# Mutating an antibody Fv against a Nostoc TonB-domain protein

The target is a TonB C-terminal domain-containing protein from an unclassified Nostoc.

Target sequence: MFDLTQHLEQLNFPSGFSGEIVFEFTLNKGRVGRVVLDEKASTLKDAVVVEKIKRSLLLWRVHPSTTGKVILTLHLHV

Starting Fv, numbered sequentially along each chain: VH: QVQLQQSGPEDVKPGASVKISCKASGYSITDEFSNWNWVKQSPGKGLEWLAHIYYDDDTDYNPSLKSRATLTVDKSSSTVYLELRSLTSEDSSVYYCARAEYYDSGFIMDYWGQGTTVTVSS VL: DIVMTQTPSSLPVSLGDQASISCRSSQSLSMSTGSNYLEWYLQKPGQSPKLLIYKVSERFSGVPDRFSGSGSGTDFTLKISRVEAEDLGIYYCFQNYITSYTFGAGTKLELK

A model of the two together, with the target as the first chain:
Amino acid sequence: MFDLTQHLEQLNFPSGFSGEIVFEFTLNKGRVGRVVLDEKASTLKDAVVVEKIKRSLLLWRVHPSTTGKVILTLHLHV
Amino acid sequence: QVQLQQSGPEDVKPGASVKISCKASGYSITDEFSNWNWVKQSPGKGLEWLAHIYYDDDTDYNPSLKSRATLTVDKSSSTVYLELRSLTSEDSSVYYCARAEYYDSGFIMDYWGQGTTVTVSS
Amino acid sequence: DIVMTQTPSSLPVSLGDQASISCRSSQSLSMSTGSNYLEWYLQKPGQSPKLLIYKVSERFSGVPDRFSGSGSGTDFTLKISRVEAEDLGIYYCFQNYITSYTFGAGTKLELK
Repeated sequence: MFDLTQHLEQLNFPSGFSGEIVFEFTLNKGRVGRVVLDEKASTLKDAVVVEKIKRSLLLWRVHPSTTGKVILTLHLHV
Repeated sequence: QVQLQQSGPEDVKPGASVKISCKASGYSITDEFSNWNWVKQSPGKGLEWLAHIYYDDDTDYNPSLKSRATLTVDKSSSTVYLELRSLTSEDSSVYYCARAEYYDSGFIMDYWGQGTTVTVSS
Repeated sequence: DIVMTQTPSSLPVSLGDQASISCRSSQSLSMSTGSNYLEWYLQKPGQSPKLLIYKVSERFSGVPDRFSGSGSGTDFTLKISRVEAEDLGIYYCFQNYITSYTFGAGTKLELK
């Protein structure tokens, strides 16, 4: 099991941002395919922060048998 | 300026194998944000997505290939290969390579090669 | 696999006409966030396919604004407001939501 929380904790975020960010993304045989911000559910939608997380998710790998959709909620307070 | 140049036409017998190349020029792509795709166009049947490969050899194949295909990438020459084995007349088609780049939540096939015609005849 | 059904298979037009092409998917192409993963490609005679529209309605770089895409879920439409000679060819819809990705059978836009 590859730990998504640890993968994302390596990111450095700009100060002055607070809120929740909700993503939906697909996994295709352990690789992230589609990453979409849930704008309705997110209170923090800064384009720089959002894009940084999207690109980090594209680097994340899990077991190759894993296919499906994931809802990710991040709570930022910086 | 991105260009994808594919290898030339192939005339082969049933049961043979073919290996098609697709060379990319005009860009140096950081690895995780692009993949390379193969698309088949058979007469009268339109387009069929076959497979994609990332720079690190991570691949996904259409099950219609029945494990007869292998994609490889040569990073030093920016060339992707499609090997297709145990050919039948149903494999007679034009085969396109296409680069997909990460753009706004997903990968889109933004550049296509010129196509490679494969003819399988006895 | 997600089956993509295009109508019509052939669309005769005069230059300057509005053209409308339909694409229906056998499953929703929508993520729960509302985004839909449908693309439109044009293949002109003797050429490779070229991307026109992604994410239902986003025109790719260099695509004229006479092309517009719309729809959601399972029903999608490509419209051409004023057909020009350079628009003739075969239009394909394509889902890139879940592998294996699939194309529609194509719609041939041709002169009457």

Every structure and effect on binding here is a computational prediction, not a measurement.

1. The first round puts serine in place of heavy-chain Gly106, glycine in place of heavy-chain Phe107 and isoleucine in place of light-chain Thr33. The first two only graze the target, while Thr33 meets its Glu24, Val36 and Asp38. Predicted affinity goes down. No reliable complex emerges to show why.

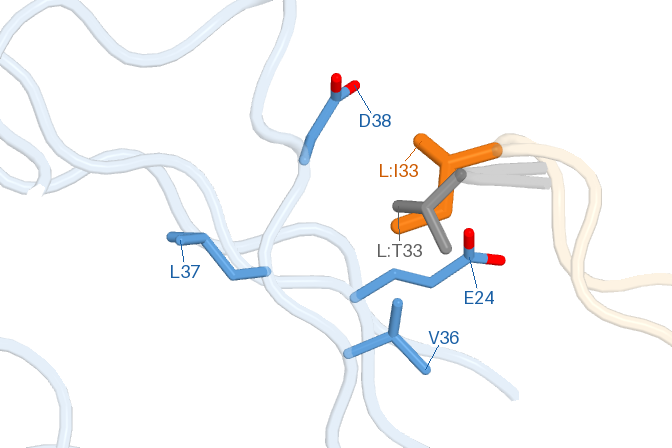
Isoleucine (new, orange) in place of light-chain Thr33 (old, gray), with target Glu24, Val36 and Asp38 in blue. Each close-up shows one of several predicted models, with close polar atoms joined by dashes; a bond that most other predictions lack is treated as absent in the text.

2. Glycines go in place of heavy-chain Tyr54 and Asp60, and leucine in place of light-chain Asn96. The originals respectively rest against target Arg31, pair with Lys29 and hydrogen-bond to Arg34. The combination is predicted to be strongly unfavorable for binding. Its placement is uncertain, but stripping partners from three basic residues is a plausible cost.

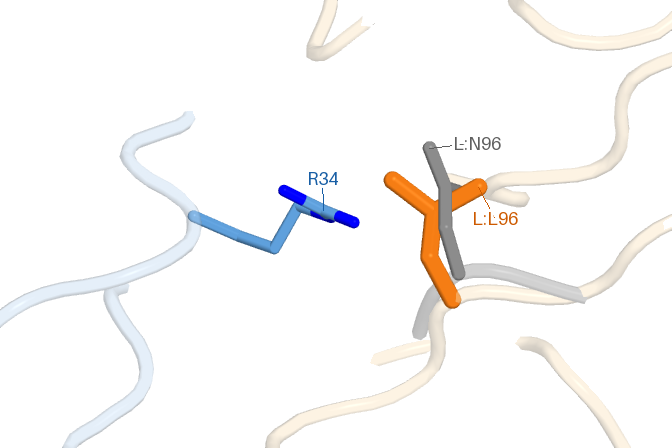
Leucine in place of light-chain Asn96, overlaid on the parent's pose beside target Arg34.

3. Glycine in place of heavy-chain Asp58 and isoleucine in place of heavy-chain Asp60 change the salt-bridge partners of target Arg31 and Lys29. Against the parent sequence, modelled binding is far worse. There is no dependable structure, though this positive patch probably needs its countercharges.

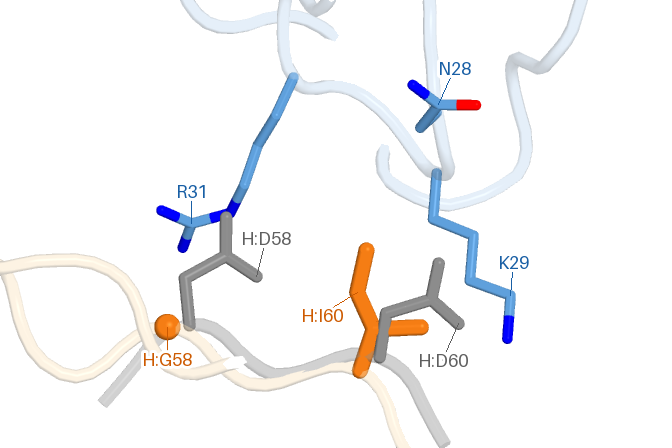
Glycine and isoleucine in place of heavy-chain Asp58 and Asp60, near target Asn28, Lys29 and Arg31.

4. Next come phenylalanine in place of heavy-chain Tyr54, valine in place of heavy-chain Phe107 and aspartate in place of light-chain Ser35. On the target, Tyr54 touches Arg31, Phe107 brushes Gly33 and Leu58, and Ser35 meets Val36. Expected affinity falls. Without a trustworthy pose, the cause stays open.

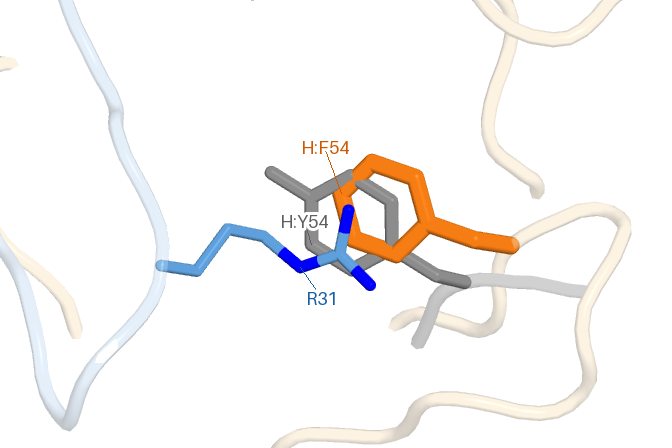
Phenylalanine in place of heavy-chain Tyr54, beside target Arg31.

5. This round tries glutamine in place of heavy-chain Tyr54, asparagine in place of heavy-chain Asp56 and serine in place of light-chain Tyr37. Tyr54 contacts target Arg31, Asp56 pairs with target Arg31 and Arg61, and Tyr37 lies against target Arg34 and Val36. The set is computed to be very unfavorable for binding. The geometry is unresolved, but losing two aromatic rings may weaken packing.

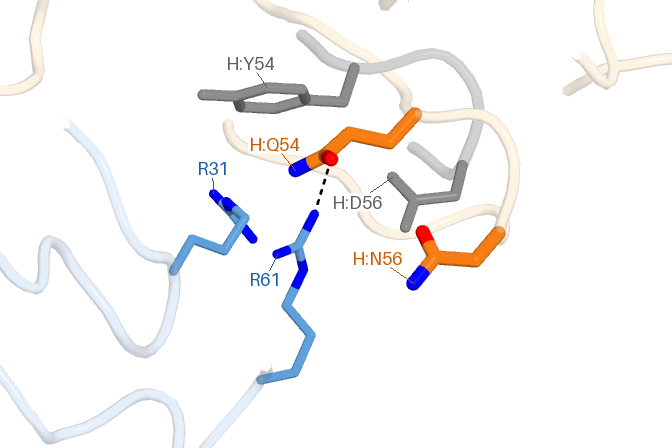
Glutamine and asparagine in place of heavy-chain Tyr54 and Asp56, with target Arg31 and Arg61.

6. Threonines go in place of heavy-chain Ser34 and Gly106, and serine in place of light-chain Thr33. Ser34 has no lasting contact, Gly106 skims target Arg34, and Thr33 sits against target Glu24, Val36 and Asp38. Predicted binding is worse than the parent's. No convincing arrangement results, so no single mutation can be blamed.

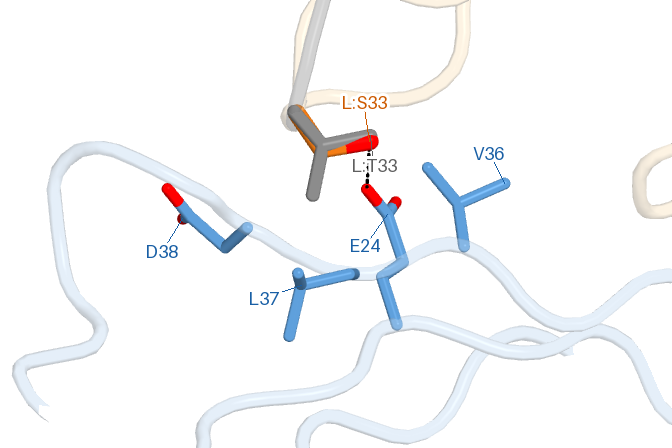
Serine in place of light-chain Thr33, near target Glu24, Val36 and Asp38.

7. The light chain takes asparagine in place of Met31 and tyrosine in place of Asn96. Met31 lies across target Glu24, Phe25, Arg34 and Val36, and Asn96 hydrogen-bonds to that same arginine. Computed affinity drops sharply. The pose is unclear, but a short polar amide may be a poor substitute for methionine's flexible, nonpolar chain.

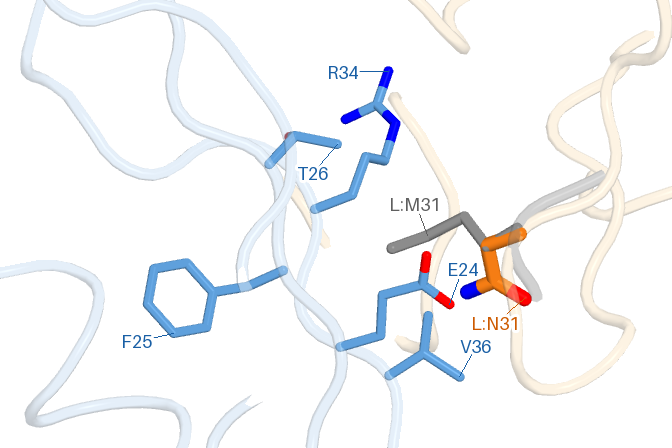
Asparagine in place of light-chain Met31, overlaid on the parent's pose with target Glu24, Phe25, Arg34 and Val36.

8. Threonine goes in place of heavy-chain Asp56, aspartate in place of heavy-chain Gly106 and phenylalanine in place of light-chain Tyr37. Asp56 pairs with target Arg31 and Arg61, Gly106 grazes target Arg34, and Tyr37 covers target Arg34 and Val36. The trio is predicted to be favorable for binding and becomes the parent sequence. Asp106 forms a salt bridge with Arg34, Phe37 keeps the ring's packing, and Thr56 gives up both old bridges. The new charge pair may outweigh that loss, though added light-chain contacts with target Glu24, Thr26 and Lys69 could also contribute.

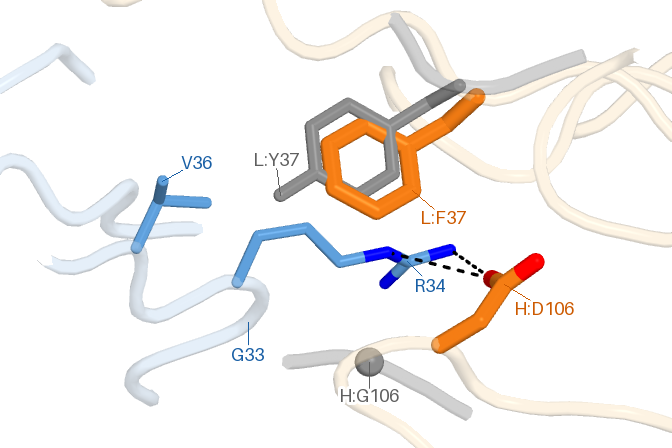
Phenylalanine in place of light-chain Tyr37 and aspartate in place of heavy-chain Gly106, with target Arg34 and Val36.

9. The light chain receives glutamate in place of Met31, leucine in place of Ser35 and histidine in place of Asn96. Between them, the originals contact target Glu24, Phe25, Arg34 and Val36. Relative to the new parent, expected binding is far worse. The complex cannot be placed reliably, but repulsion between the new glutamate and target Glu24 is one possibility.

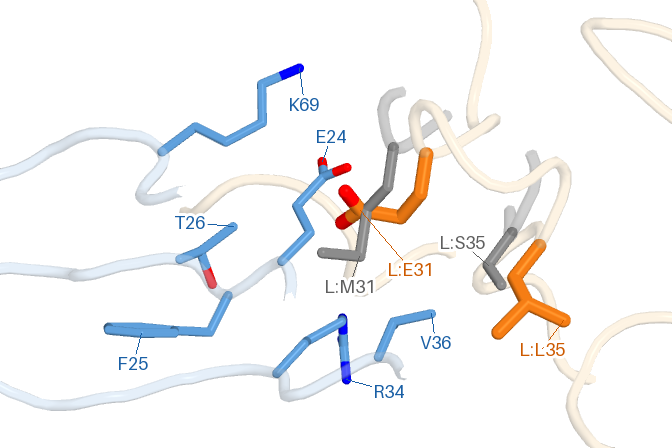
Glutamate and leucine in place of light-chain Met31 and Ser35, near target Glu24, Arg34 and Val36.

10. Leucine goes in place of heavy-chain Phe33, and asparagines in place of heavy-chain Asp58 and light-chain Phe37. Phe33 rests on the target helix at Arg55, Leu58 and Leu59, Asp58 now pairs with target Arg31 and Arg61, and Phe37 covers target Arg34 and Val36. Predicted affinity falls steeply. Leu33 keeps the helix contacts, but Asn58 loses both salt bridges, and Asn37 hydrogen-bonds to Arg34 while leaving Val36. Lost charge and nonpolar packing probably both matter.

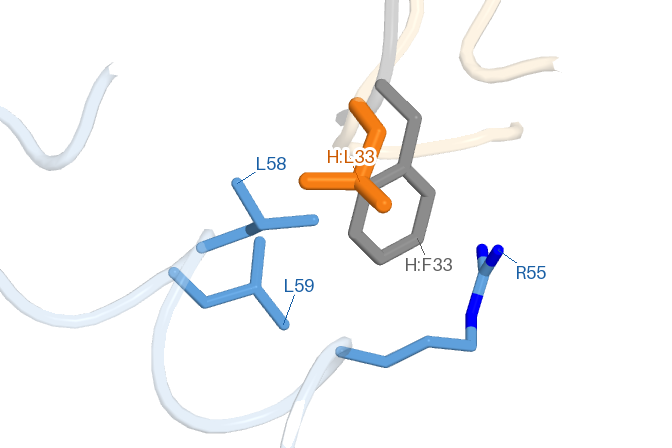
Leucine in place of heavy-chain Phe33, with target Arg55, Leu58 and Leu59.

11. The heavy chain gets serines in place of Tyr54 and Asp58, and leucine in place of Asp60, all in the loop facing target Lys29, Arg31 and Arg61. These mutations are modelled as unfavorable for binding. Ser54 loses contact, Ser58 hydrogen-bonds to Arg31 and Leu60 leans on it. Neutral contacts apparently cannot replace the ring and salt bridges.

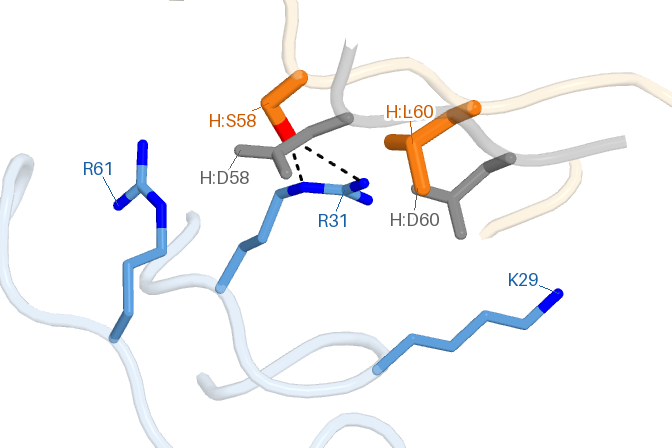
Serine and leucine in place of heavy-chain Asp58 and Asp60, with target Lys29, Arg31 and Arg61.

12. This round puts tyrosine in place of heavy-chain Glu101, serine in place of light-chain Thr33 and glutamine in place of light-chain Asn96. Glu101 has no stable contact, while Thr33 and Asn96 hydrogen-bond to target Glu24 and Arg34 respectively. Predicted binding is far better than the parent's, and all three carry forward. Tyr101 just reaches target Arg55, Ser33 keeps the Glu24 bonds, and Gln96 holds Arg34 through its backbone alone. Elsewhere, heavy-chain Glu32 gains a salt bridge to target Arg61, and heavy-chain Asp60 and Asp104 gain hydrogen bonds to target Asn28 and Lys54, although some other contacts lapse. The benefit may be an indirect resettling of the interface. Ser33 also appears in the rejected round 6 variant, so its own effect is unclear.

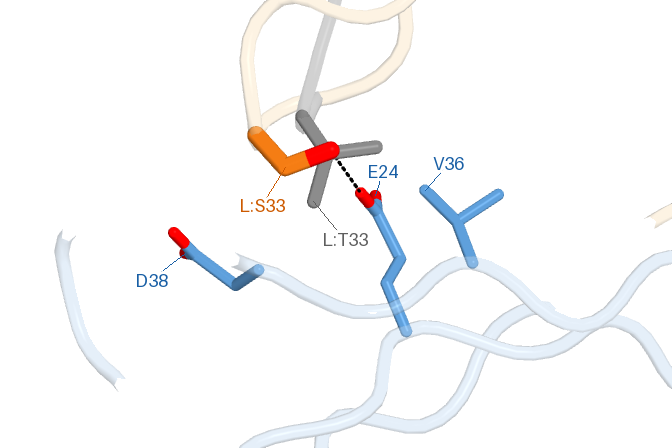
Serine in place of light-chain Thr33, beside target Glu24, Val36 and Asp38.

13. Isoleucine goes in place of heavy-chain Thr59, tryptophan in place of heavy-chain Asp60 and aspartate in place of light-chain Ser33. Thr59 brushes target Lys29, Asp60 engages target Asn28 and Lys29, and Ser33 bonds to target Glu24. Modelled affinity declines. Ile59 makes no consistent contact, Trp60 touches Lys29 without pairing its charge, and Asp33 loses the Glu24 bonds while sitting near target Asp38. Poorer charge matching at both sites is the likely reason.

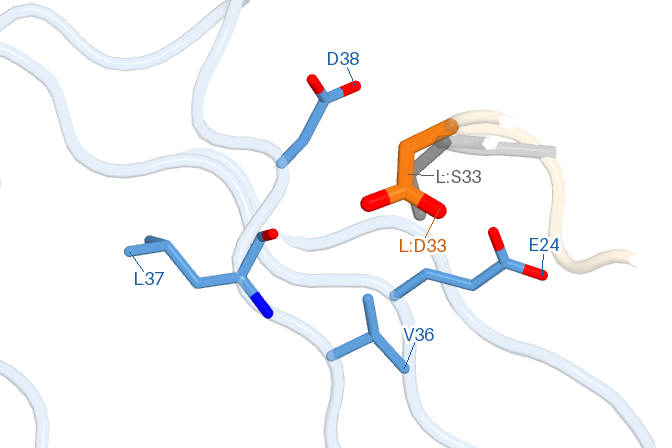
Aspartate in place of light-chain Ser33, near target Glu24 and Asp38.

14. The heavy chain takes histidine in place of Tyr102, which rests on target Leu58, and arginine in place of Tyr103, which has no regular contact. The pair is predicted to be favorable for binding and joins the parent sequence. His102 keeps Leu58, hydrogen-bonds to the backbone of target Gly33 and uses its own backbone to bond to target Arg55. Heavy-chain Phe107 also settles against Gly33. The smaller, polar ring may fit better, though Arg103, still without a partner, could help indirectly.

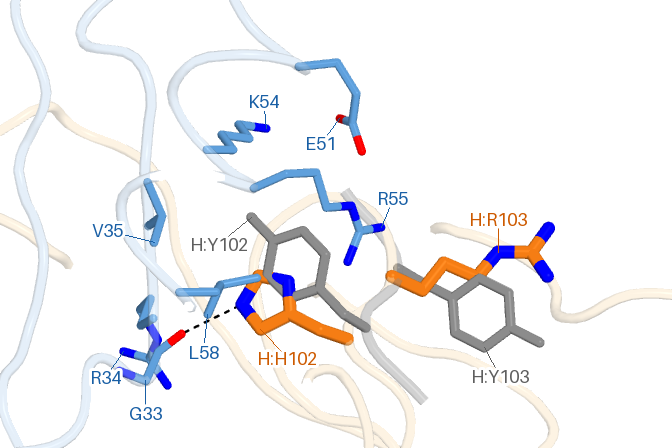
Histidine and arginine in place of heavy-chain Tyr102 and Tyr103, with target Gly33, Arg55 and Leu58.

15. Leucines go in place of heavy-chain Phe33 and light-chain Tyr97, and valine in place of heavy-chain Tyr61. Phe33 spans target Arg55, Leu58 and Leu59, Tyr97 skims target Thr26, Arg34 and Lys69, and Tyr61 grazes target Lys29. Compared with the parent, computed binding is far worse. Leu33 retains only Arg55, Leu97 stays marginal, Val61 loses contact, and heavy-chain His102 loses its hydrogen bonds. The grip on the helix may loosen, but Leu33 keeps those contacts in round 10, so context seems to matter.

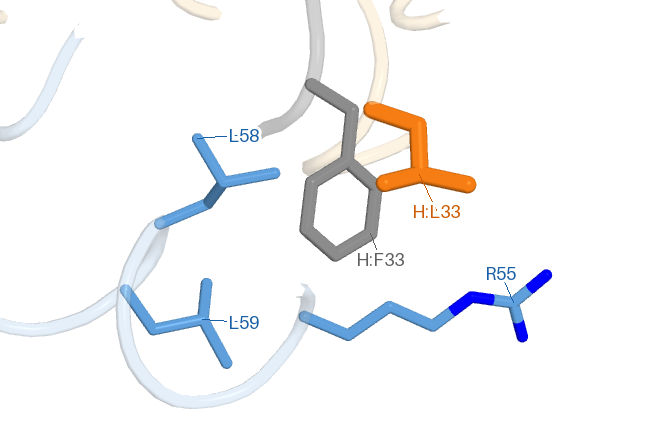
Leucine in place of heavy-chain Phe33, beside target Arg55, Leu58 and Leu59.

16. Glutamine goes in place of heavy-chain Tyr54, and glutamates in place of heavy-chain Ser105 and light-chain Gln96. Tyr54 meets target Arg31, Ser105 bonds to the backbone of target Val35 through both backbone and hydroxyl, and Gln96 bonds to target Arg34. Expected affinity plunges. No credible pose emerges, but glutamate may be too long for serine's close approach to the strand.

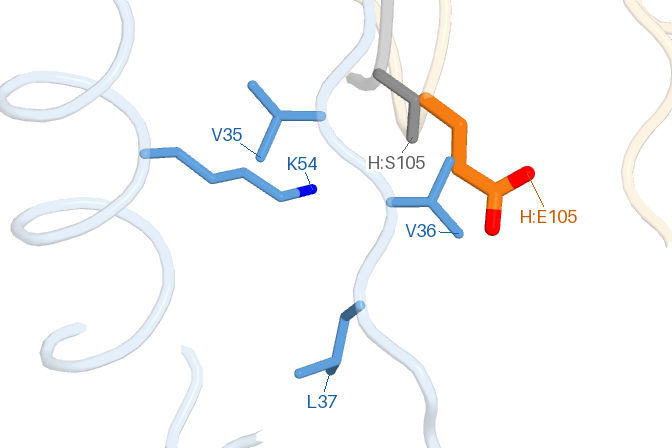
Glutamate in place of heavy-chain Ser105, near target Val35, Val36, Leu37 and Lys54.

The best design combines the mutations of rounds 8, 12 and 14, and is predicted to bind far better than the start, with a confidently modelled interface.

Final Fv: VH: QVQLQQSGPEDVKPGASVKISCKASGYSITDEFSNWNWVKQSPGKGLEWLAHIYYTDDTDYNPSLKSRATLTVDKSSSTVYLELRSLTSEDSSVYYCARAYHRDSDFIMDYWGQGTTVTVSS VL: DIVMTQTPSSLPVSLGDQASISCRSSQSLSMSSGSNFLEWYLQKPGQSPKLLIYKVSERFSGVPDRFSGSGSGTDFTLKISRVEAEDLGIYYCFQQYITSYTFGAGTKLELK

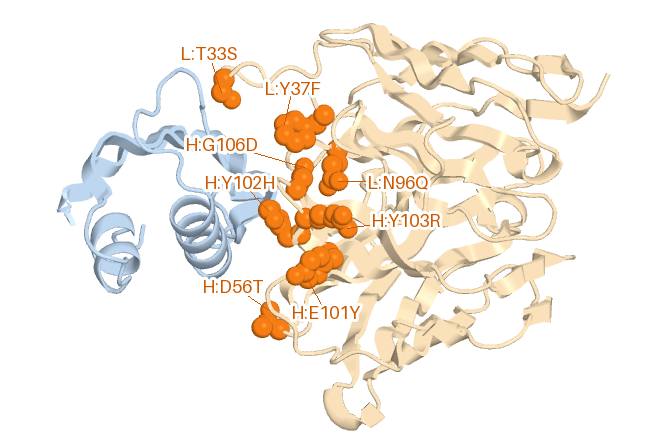
The final complex, with the target pale blue, the binder pale orange and side chains that differ from the start as orange spheres.

The predictions favor acids facing this target's basic residues: heavy-chain Glu32, Asp58, Asp60, Asp104 and Asp106 pair with target Arg61, Arg31, Lys29, Lys54 and Arg34 respectively. They also favor substantial packing side chains, with heavy-chain Phe33, His102 and Phe107 around target Leu58, heavy-chain Tyr54 on target Arg31, and light-chain Met31 and Phe37 over target Arg34 and Val36. Small hydrogen-bonding residues appear to suit heavy-chain 105, beside target Val35, and light-chain 32 and 33, beside target Glu24.

Every round changes several residues, so these preferences are inferences. They argue against neutralizing heavy-chain Asp58 or Asp60, trading the packing residues for small or polar ones that lack a ring, and placing acids near target Glu24 and Asp38.